Q: The target is Integrase regulator R, or possibly one domain of it: MTLAEAIARRLSADAYREFAQGASLKGLLKPFKGKGELQQFAETILRLRTQVAELMGVMLAIMVQPPFSLLDLRLVVQHSTTGTDFLRWRSPDFLRMGVQVWQQAVVQPRLHPELRQALYQLETNRVVLNLQMSSLQSLYRQAIAGVSKLEAAELALTRSPTEE

The starting design is a 92-residue minibinder: MSSREEFIKLVIEEAKELIPDNEDGPVVVEYKEGDNSYKVVVQPYSDDDDDDDDDSVTVALIKNGKLEGVYGVNSDTLDEVIEEVIRKKFFS

Predicted starting complex, target first:
């Protein structure tokens, strides 16, 4: 098994256990009976975000060990204003950030081909995990806004005078 | 104003200066207290990473050579967020 294949296996379908066990986004595409079910969906999204964050931790753990720790490349988690986490590349002194740091590492002319392929797999994983985190945050935000709208609707309904 | 408060204020000032000009950065603000060395790297937000946050700058907090955290910060809450993360990660 190549190094790239080993890295890809760490983020296989088994690593996405919550998604595989039926806590899927298909729950958005069904009728909800009320705000309670929408709240439960929002809680499911939070659990999925936690699972993605754990997989981001797997990426960090890979990068702090040889052979990757020997490169001029570090992987960090950046905490955004919206409360989401994103994986970002940085130089070892943390002064440079972004995809160009990864690009400079991967194009070094004496880099072992197996290590270059592993860096490609790590960038693939970073892009996908960031996409998943961003998507889940957007769904969570909208579900919570939906719960708030249904709470307002319930309040309006309960303020109606009782007919007698 | 304490030396810690002066350090926090300087980080905030440097971050505010980066927002309008999109300067090439990074700007490094350092502070030593006893045996501890504190560094904040302030950088404009990178456009080559695809996220949908409205952050304007990033701050990376490094204590004694160890990365303690990296935060995106927007212009609306910049002062509060920078002070909070510095106090929590460096001085708690």
């Amino acid at each position: 098994m190549t190094l790239a294949e080993a890295i890809a296996r760490r983020l296989s379908a088994d690593a996405y256990r919550e998604f595989a066990q039926g806590a899927s986004l298909k729950g958005l595409l069904k009728p909800f009976k009320g705000k309670g079910e929408l709240q439960q969906f929002a809680e499911t999204i939070l659990r999925l975000r936690t699972q993605v964050a754990e997989l981001m931790g797997v990426m960090l753990a890979i990068m702090v060990q040889p052979p990757f720790s020997l490169l001029d490349l570090r992987l960090v988690v950046q905490h955004s204003t919206t409360g989401t986490d994103f994986l970002r590349w940085r130089s070892p002194d943390f002064l440079r950030m972004g995809v160009q740091v990864w690009q400079q590492a991967v194009v070094q002319p004496r880099l072992h081909p197996e290590l270059r392929q592993a860096l490609y797999q790590l960038e693939t994983n970073r892009v996908v995990l960031n996409l998943q985190m961003s998507s889940l945050q957007s769904l969570y935000r909208q579900a919570i806004a939906g719960v708030s709208k249904l709470e307002a609707a319930e309040l309006a309904l309960t303020r109606s005078p009782t007919e007698e | 104003m304490s030396s810690r408060e002066e350090f926090i204020k300087l980080v905030i000032e440097e971050a505010k200066e980066l927002i309008p000009d999109n300067e090439d950065g990074p700007v490094v603000v350092e502070y030593k207290e006893g045996d501890n060395s504190y560094k904040v790297v302030v950088q404009p937000y990178s456009d080559d990473d695809d996220d949908d946050d409205d952050d304007s700058v990033t701050v990376a907090l490094i204590k004694n050579g160890k990365l303690e955290g990296v935060y995106g910060v927007n212009s609306d809450t910049l002062d509060e967020v920078i002070e909070e993360v510095i106090r929590k990660k460096f001085f708690s």

Where does it sit?

A: All structures and binding changes here are computed predictions, not measurements. The binder's fourth strand pairs with the target's backbone at H79, through V70 and G72. Binder side chains cover the target's hydrophobic V76, F94, L95 and M97, while an aspartate-rich binder loop reaches R88, R126 and the stretch from S80 to T82. In this conversation, residues numbered below 76 are the binder's and the rest are the target's.

Q: How does the first trial, Q43D/G72N, fare?

A: It is strongly disfavored by the calculation, so the start remains the working design. The shorter D43 keeps M97 but loses glutamine's hydrogen bonds to R90 and the L95 backbone. N72 preserves strand pairing and touches Q78, yet the binder's D53 loses its hydrogen bonds to S80 and T82.

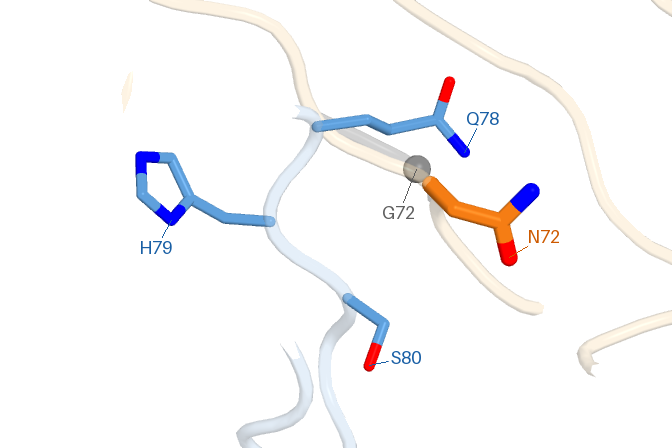
G72N is shown near Q78, H79 and S80, with the old side chain gray, the new one orange and target residues blue. Only one of the repeated predictions is pictured each time, with dashes for its possible hydrogen bonds; the description keeps to bonds found in a majority of the models.

Q: What about P26Y/L67Y?

A: The calculation strongly disfavors it. Y26 touches L95 as proline does, and Y67 keeps V76 and F94 while adding a hydrogen bond to R90. These contacts do not explain the drop.

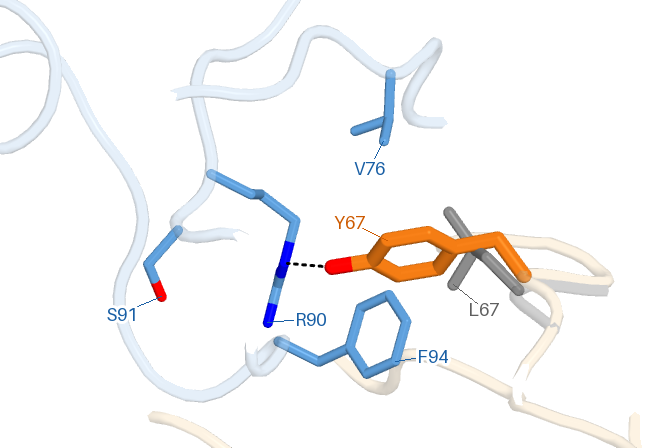
L67Y appears with target V76, R90 and F94.

Q: And D51S/I62V?

A: It is neither favored nor disfavored, and is not kept. S51 still rests against F86, and V62 against F94, so the smaller side chains seem adequate.

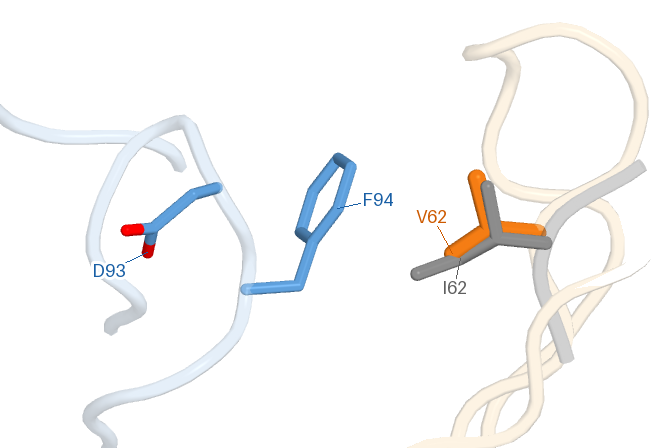
I62V is shown beside target D93 and F94.

Q: What happens with L67I/V70I?

A: This pair in the fourth strand is disfavored. I70 adds R90 to valine's contacts, but I67 loses V76 and holds only F94. Branching nearer the backbone may keep it from spanning both as leucine does.

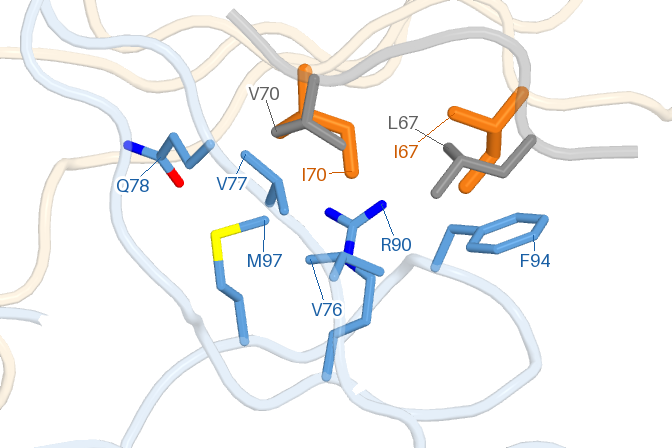
L67I/V70I appears with target V76, Q78, R90 and F94.

Q: How about Q43D/D48V?

A: The calculation disfavors it. D43 forms a salt bridge with R90 but loses the hydrogen bond to L95. V48, lacking a polar side chain, gives up aspartate's bond to the V99 backbone, and D53 releases S80 and T82. The new charge pair apparently does not compensate.

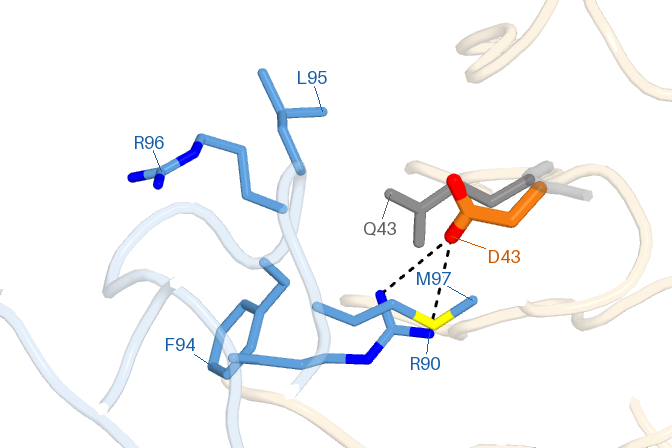
Q43D is shown with target R90, L95 and M97.

Q: What does V70N/G72H do?

A: It is disfavored. N70 trades packing on Q78 for a hydrogen bond to R90, and H72 now leans on Q78. Strand pairing survives, but the binder loop loses D53's hydrogen bonds and D55's bond to the T81 backbone. A side chain at 72 may crowd that loop.

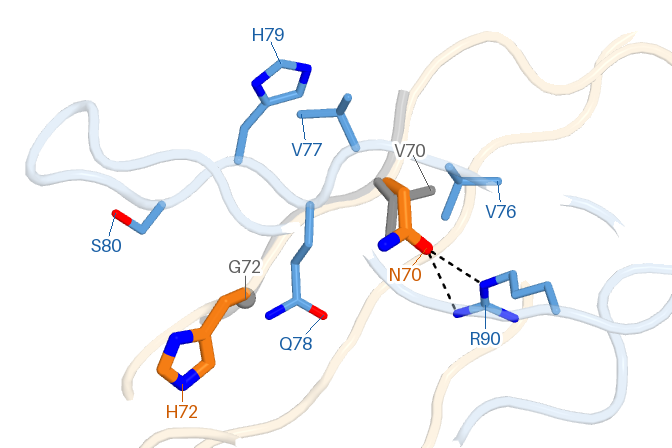
V70N/G72H appears with target V76, Q78, H79 and R90.

Q: And L67Y/V70L?

A: The calculation disfavors this too. Y67 retains leucine's partners, while the longer L70 leaves V76 and reaches R88 and M97. The binder's Q43 loses M97 and G72 loses its bond to T81, suggesting that added bulk shifts the fit.

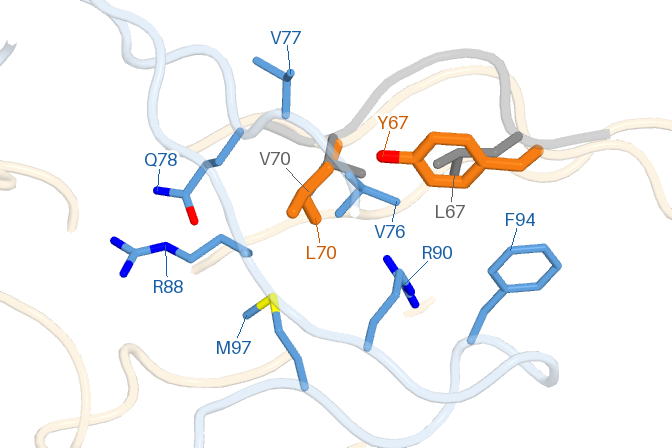
L67Y/V70L is shown with target V76, R88, F94 and M97.

Q: What comes of S46Y/N74Q?

A: These loop substitutions are disfavored. Where the original residues only graze the target, Y46 meets M97 and Q74 lies against T81, bonding to it through its own backbone. However, D55 loses its bond to the T81 backbone, so the new contacts may displace a more useful one.

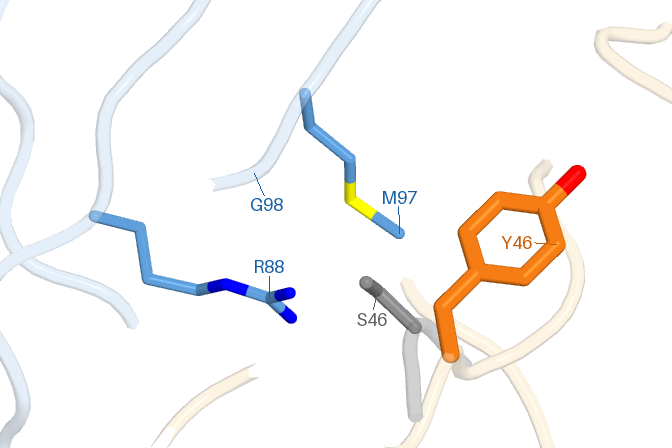
S46Y appears near target R88, M97 and G98.

Q: How does G72Q/N74Y compare?

A: It is strongly disfavored. Q72 touches Q78 but lacks glycine's backbone bond to T81, and Y74 merely brushes S80 and T82. Although the binder's D47 gains a salt bridge with R88, D53 and D55 lose hydrogen bonds, again consistent with crowding.

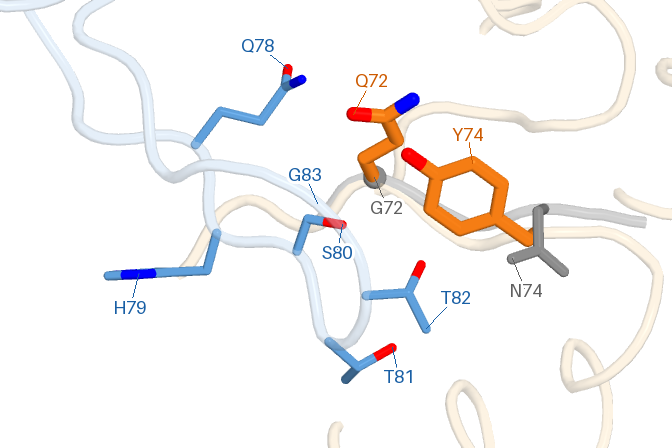
G72Q/N74Y is shown along target Q78 through G83.

Q: And D55G/G72H?

A: The calculation strongly disfavors the pair. G55 has no side chain to replace aspartate's hydrogen bonds with T81. H72 settles against Q78 and S80 but also loses T81, and D53's bonds go. Stripping this polar network probably outweighs the added packing.

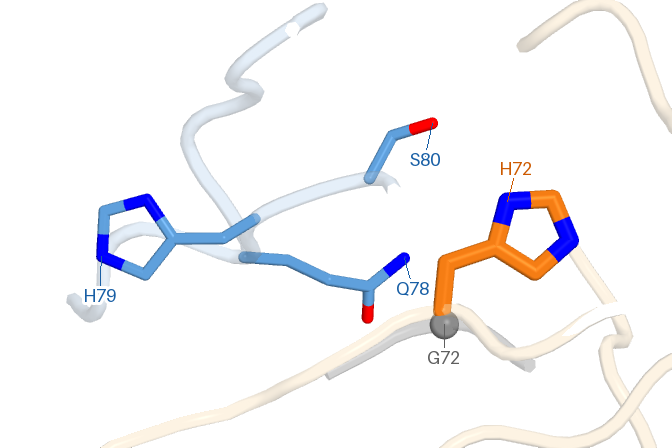
G72H appears with target Q78, H79 and S80.

Q: What about Q43L/I62W?

A: It is disfavored. L43 exchanges glutamine's hydrogen bonds for packing from F94 through M97, while W62 stays on F94. More of the binder gathers around F94, but V41 loses L95 and D53 loses its bonds. More hydrophobic contact does not seem sufficient.

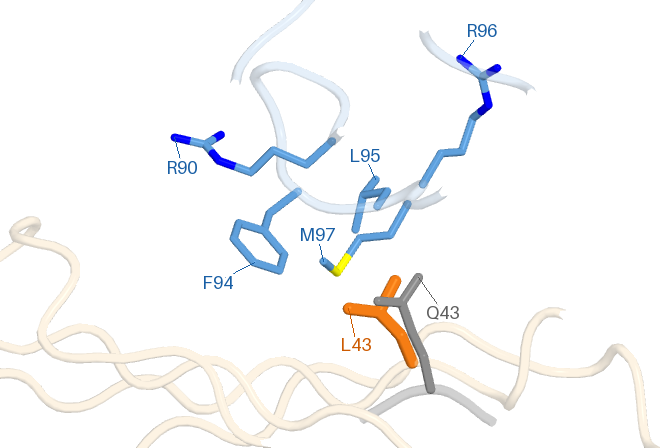
Q43L is shown with target R90 and F94 through M97.

Q: How does Q43I/G72D turn out?

A: It comes out strongly disfavored. I43 keeps only M97, and D72 touches S80 while losing the bond to T81. D53 lets go of S80 and T82, as in every trial replacing G72, though each of those includes a second substitution.

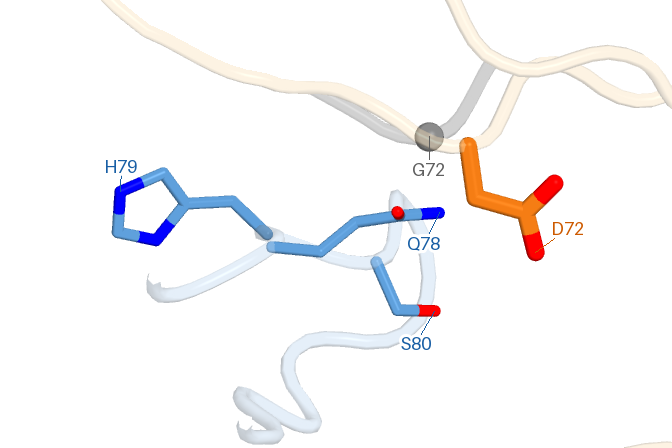
G72D appears beside target Q78, H79 and S80.

Q: What happens with D51E/T58V?

A: It is favored by the calculation and becomes the working design. E51 loses aspartate's contact with F86, while V58, in the third strand, sits against Q78 and M97 just as threonine does. Swapping a hydroxyl for a methyl may suit the nonpolar M97 without adding much bulk, but neither substitution is tested alone.

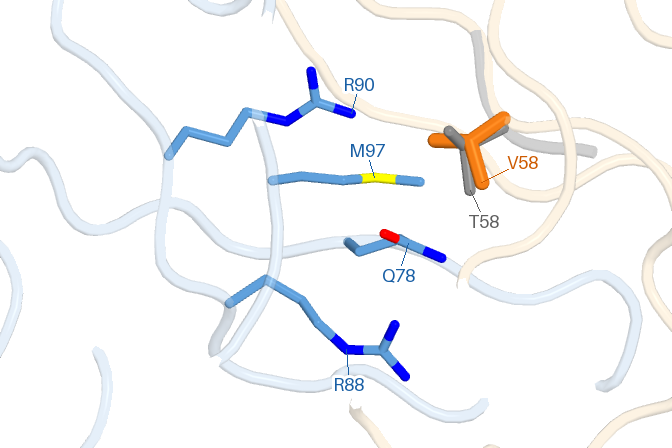
T58V is shown with target Q78, R88, R90 and M97.

Q: And Q43M/D48P on top of that?

A: The calculation favors it, and both substitutions join the working design. M43 keeps M97 without glutamine's hydrogen bonds. D48 by now only skims the target, and P48 makes no lasting contact. Nearby, the binder's Y45 gains Q78 and R88, and D49 gains a hydrogen bond to N130. Proline may steady the loop, and flexible methionine may fit better than leucine or isoleucine, but their effects cannot be separated.

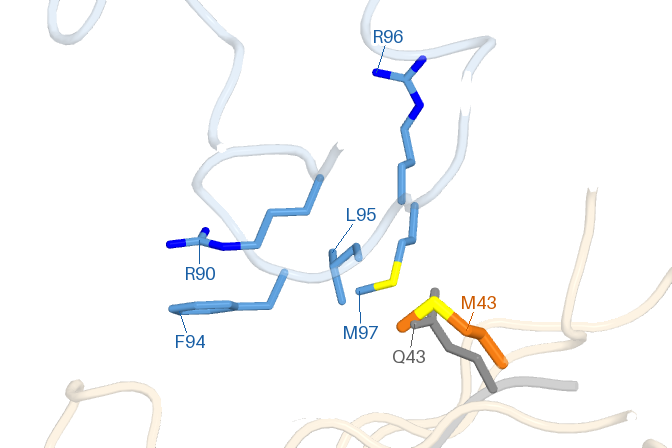
Q43M appears with target R90, L95 and M97.

Q: What does G65I/V70N do?

A: It is strongly disfavored. I65 loses glycine's faint contact with F94. N70 hydrogen-bonds to Q78 and R90 but gives up valine's packing against Q78 and M97. The binder loop also loses bonds from S46 to R88 and from D50 to S134. Both trials containing V70N suggest that this spot prefers a nonpolar side chain.

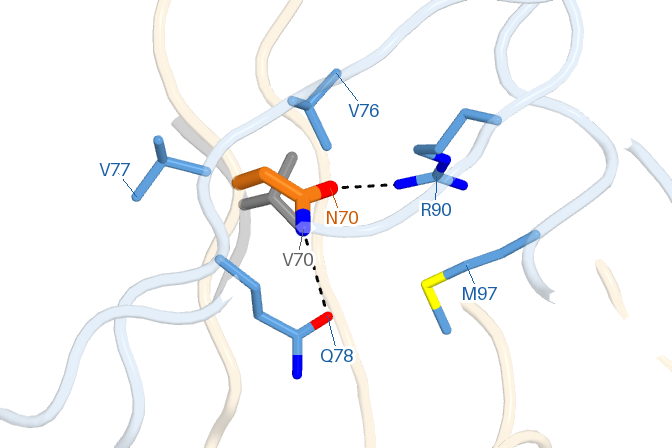
V70N is shown with target V76, Q78, R90 and M97.

Q: How about D47E/I62L?

A: The calculation strongly disfavors it. E47 still touches V99 and L62 still touches F94, so their own contacts offer no explanation. Elsewhere the binder's D52 gains a salt bridge with R141, while V41 loses L95, Y45 loses packing against Q78 and S46 loses its bond to R88. Even conservative substitutions may rearrange their surroundings.

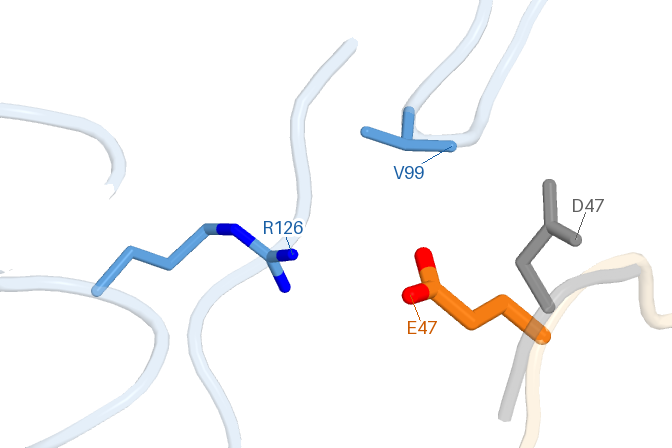
D47E appears near target V99 and R126.

Q: And Y45Q/N74A?

A: It is disfavored. Q45 hydrogen-bonds to Q78 and R88 but loses tyrosine's packing against both, while A74 engages T81 more closely than asparagine does. The broad aromatic ring may be worth more than the added hydrogen bonds.

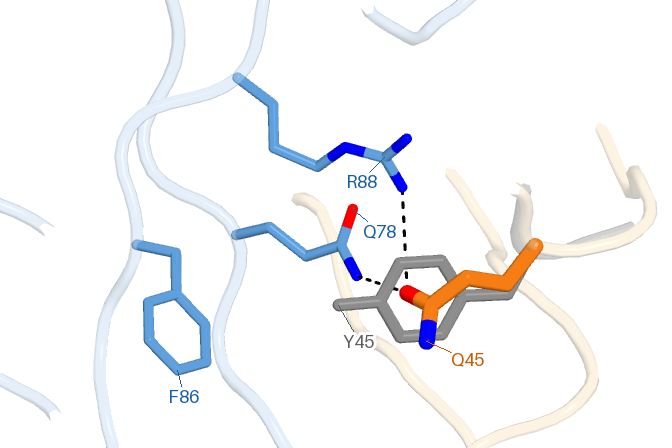
Y45Q is shown with target Q78, F86 and R88.

Q: Which design is best overall?

A: The one carrying Q43M/D48P/D51E/T58V. It is favored over the start, and its interface is predicted with confidence: MSSREEFIKLVIEEAKELIPDNEDGPVVVEYKEGDNSYKVVVMPYSDPDDEDDDDSVVVALIKNGKLEGVYGVNSDTLDEVIEEVIRKKFFS

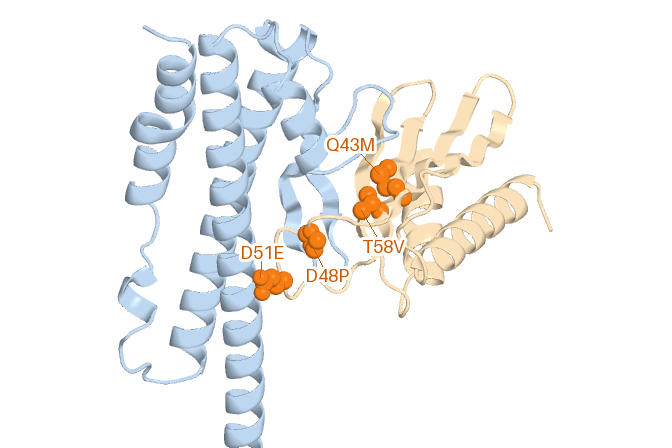
The final complex shows the target in pale blue, the binder in pale orange and side chains that differ from the start as orange spheres.

Q: What does this target want from a binder?

A: The predictions favor a strand paired with the target's H79, with compact valine at binder position 70 and glycine at 72. They favor moderately sized nonpolar side chains beside it: M43 and V58 against the target's M97, and V41, I62 and L67 around F94. In the binder loop, the preferred design has aromatic Y45 against Q78 and R88, proline at 48, and aspartates at 49, 50 and 55 reaching R126, S134 and T81 respectively. Position 51 seems tolerant.

The predictions argue against side chains at 72, larger or polar residues at 70, tyrosine or isoleucine at 67, aspartate at 43, and new contacts that cost hydrogen bonds around T81. Because every trial changes two positions, each single-position preference remains an inference.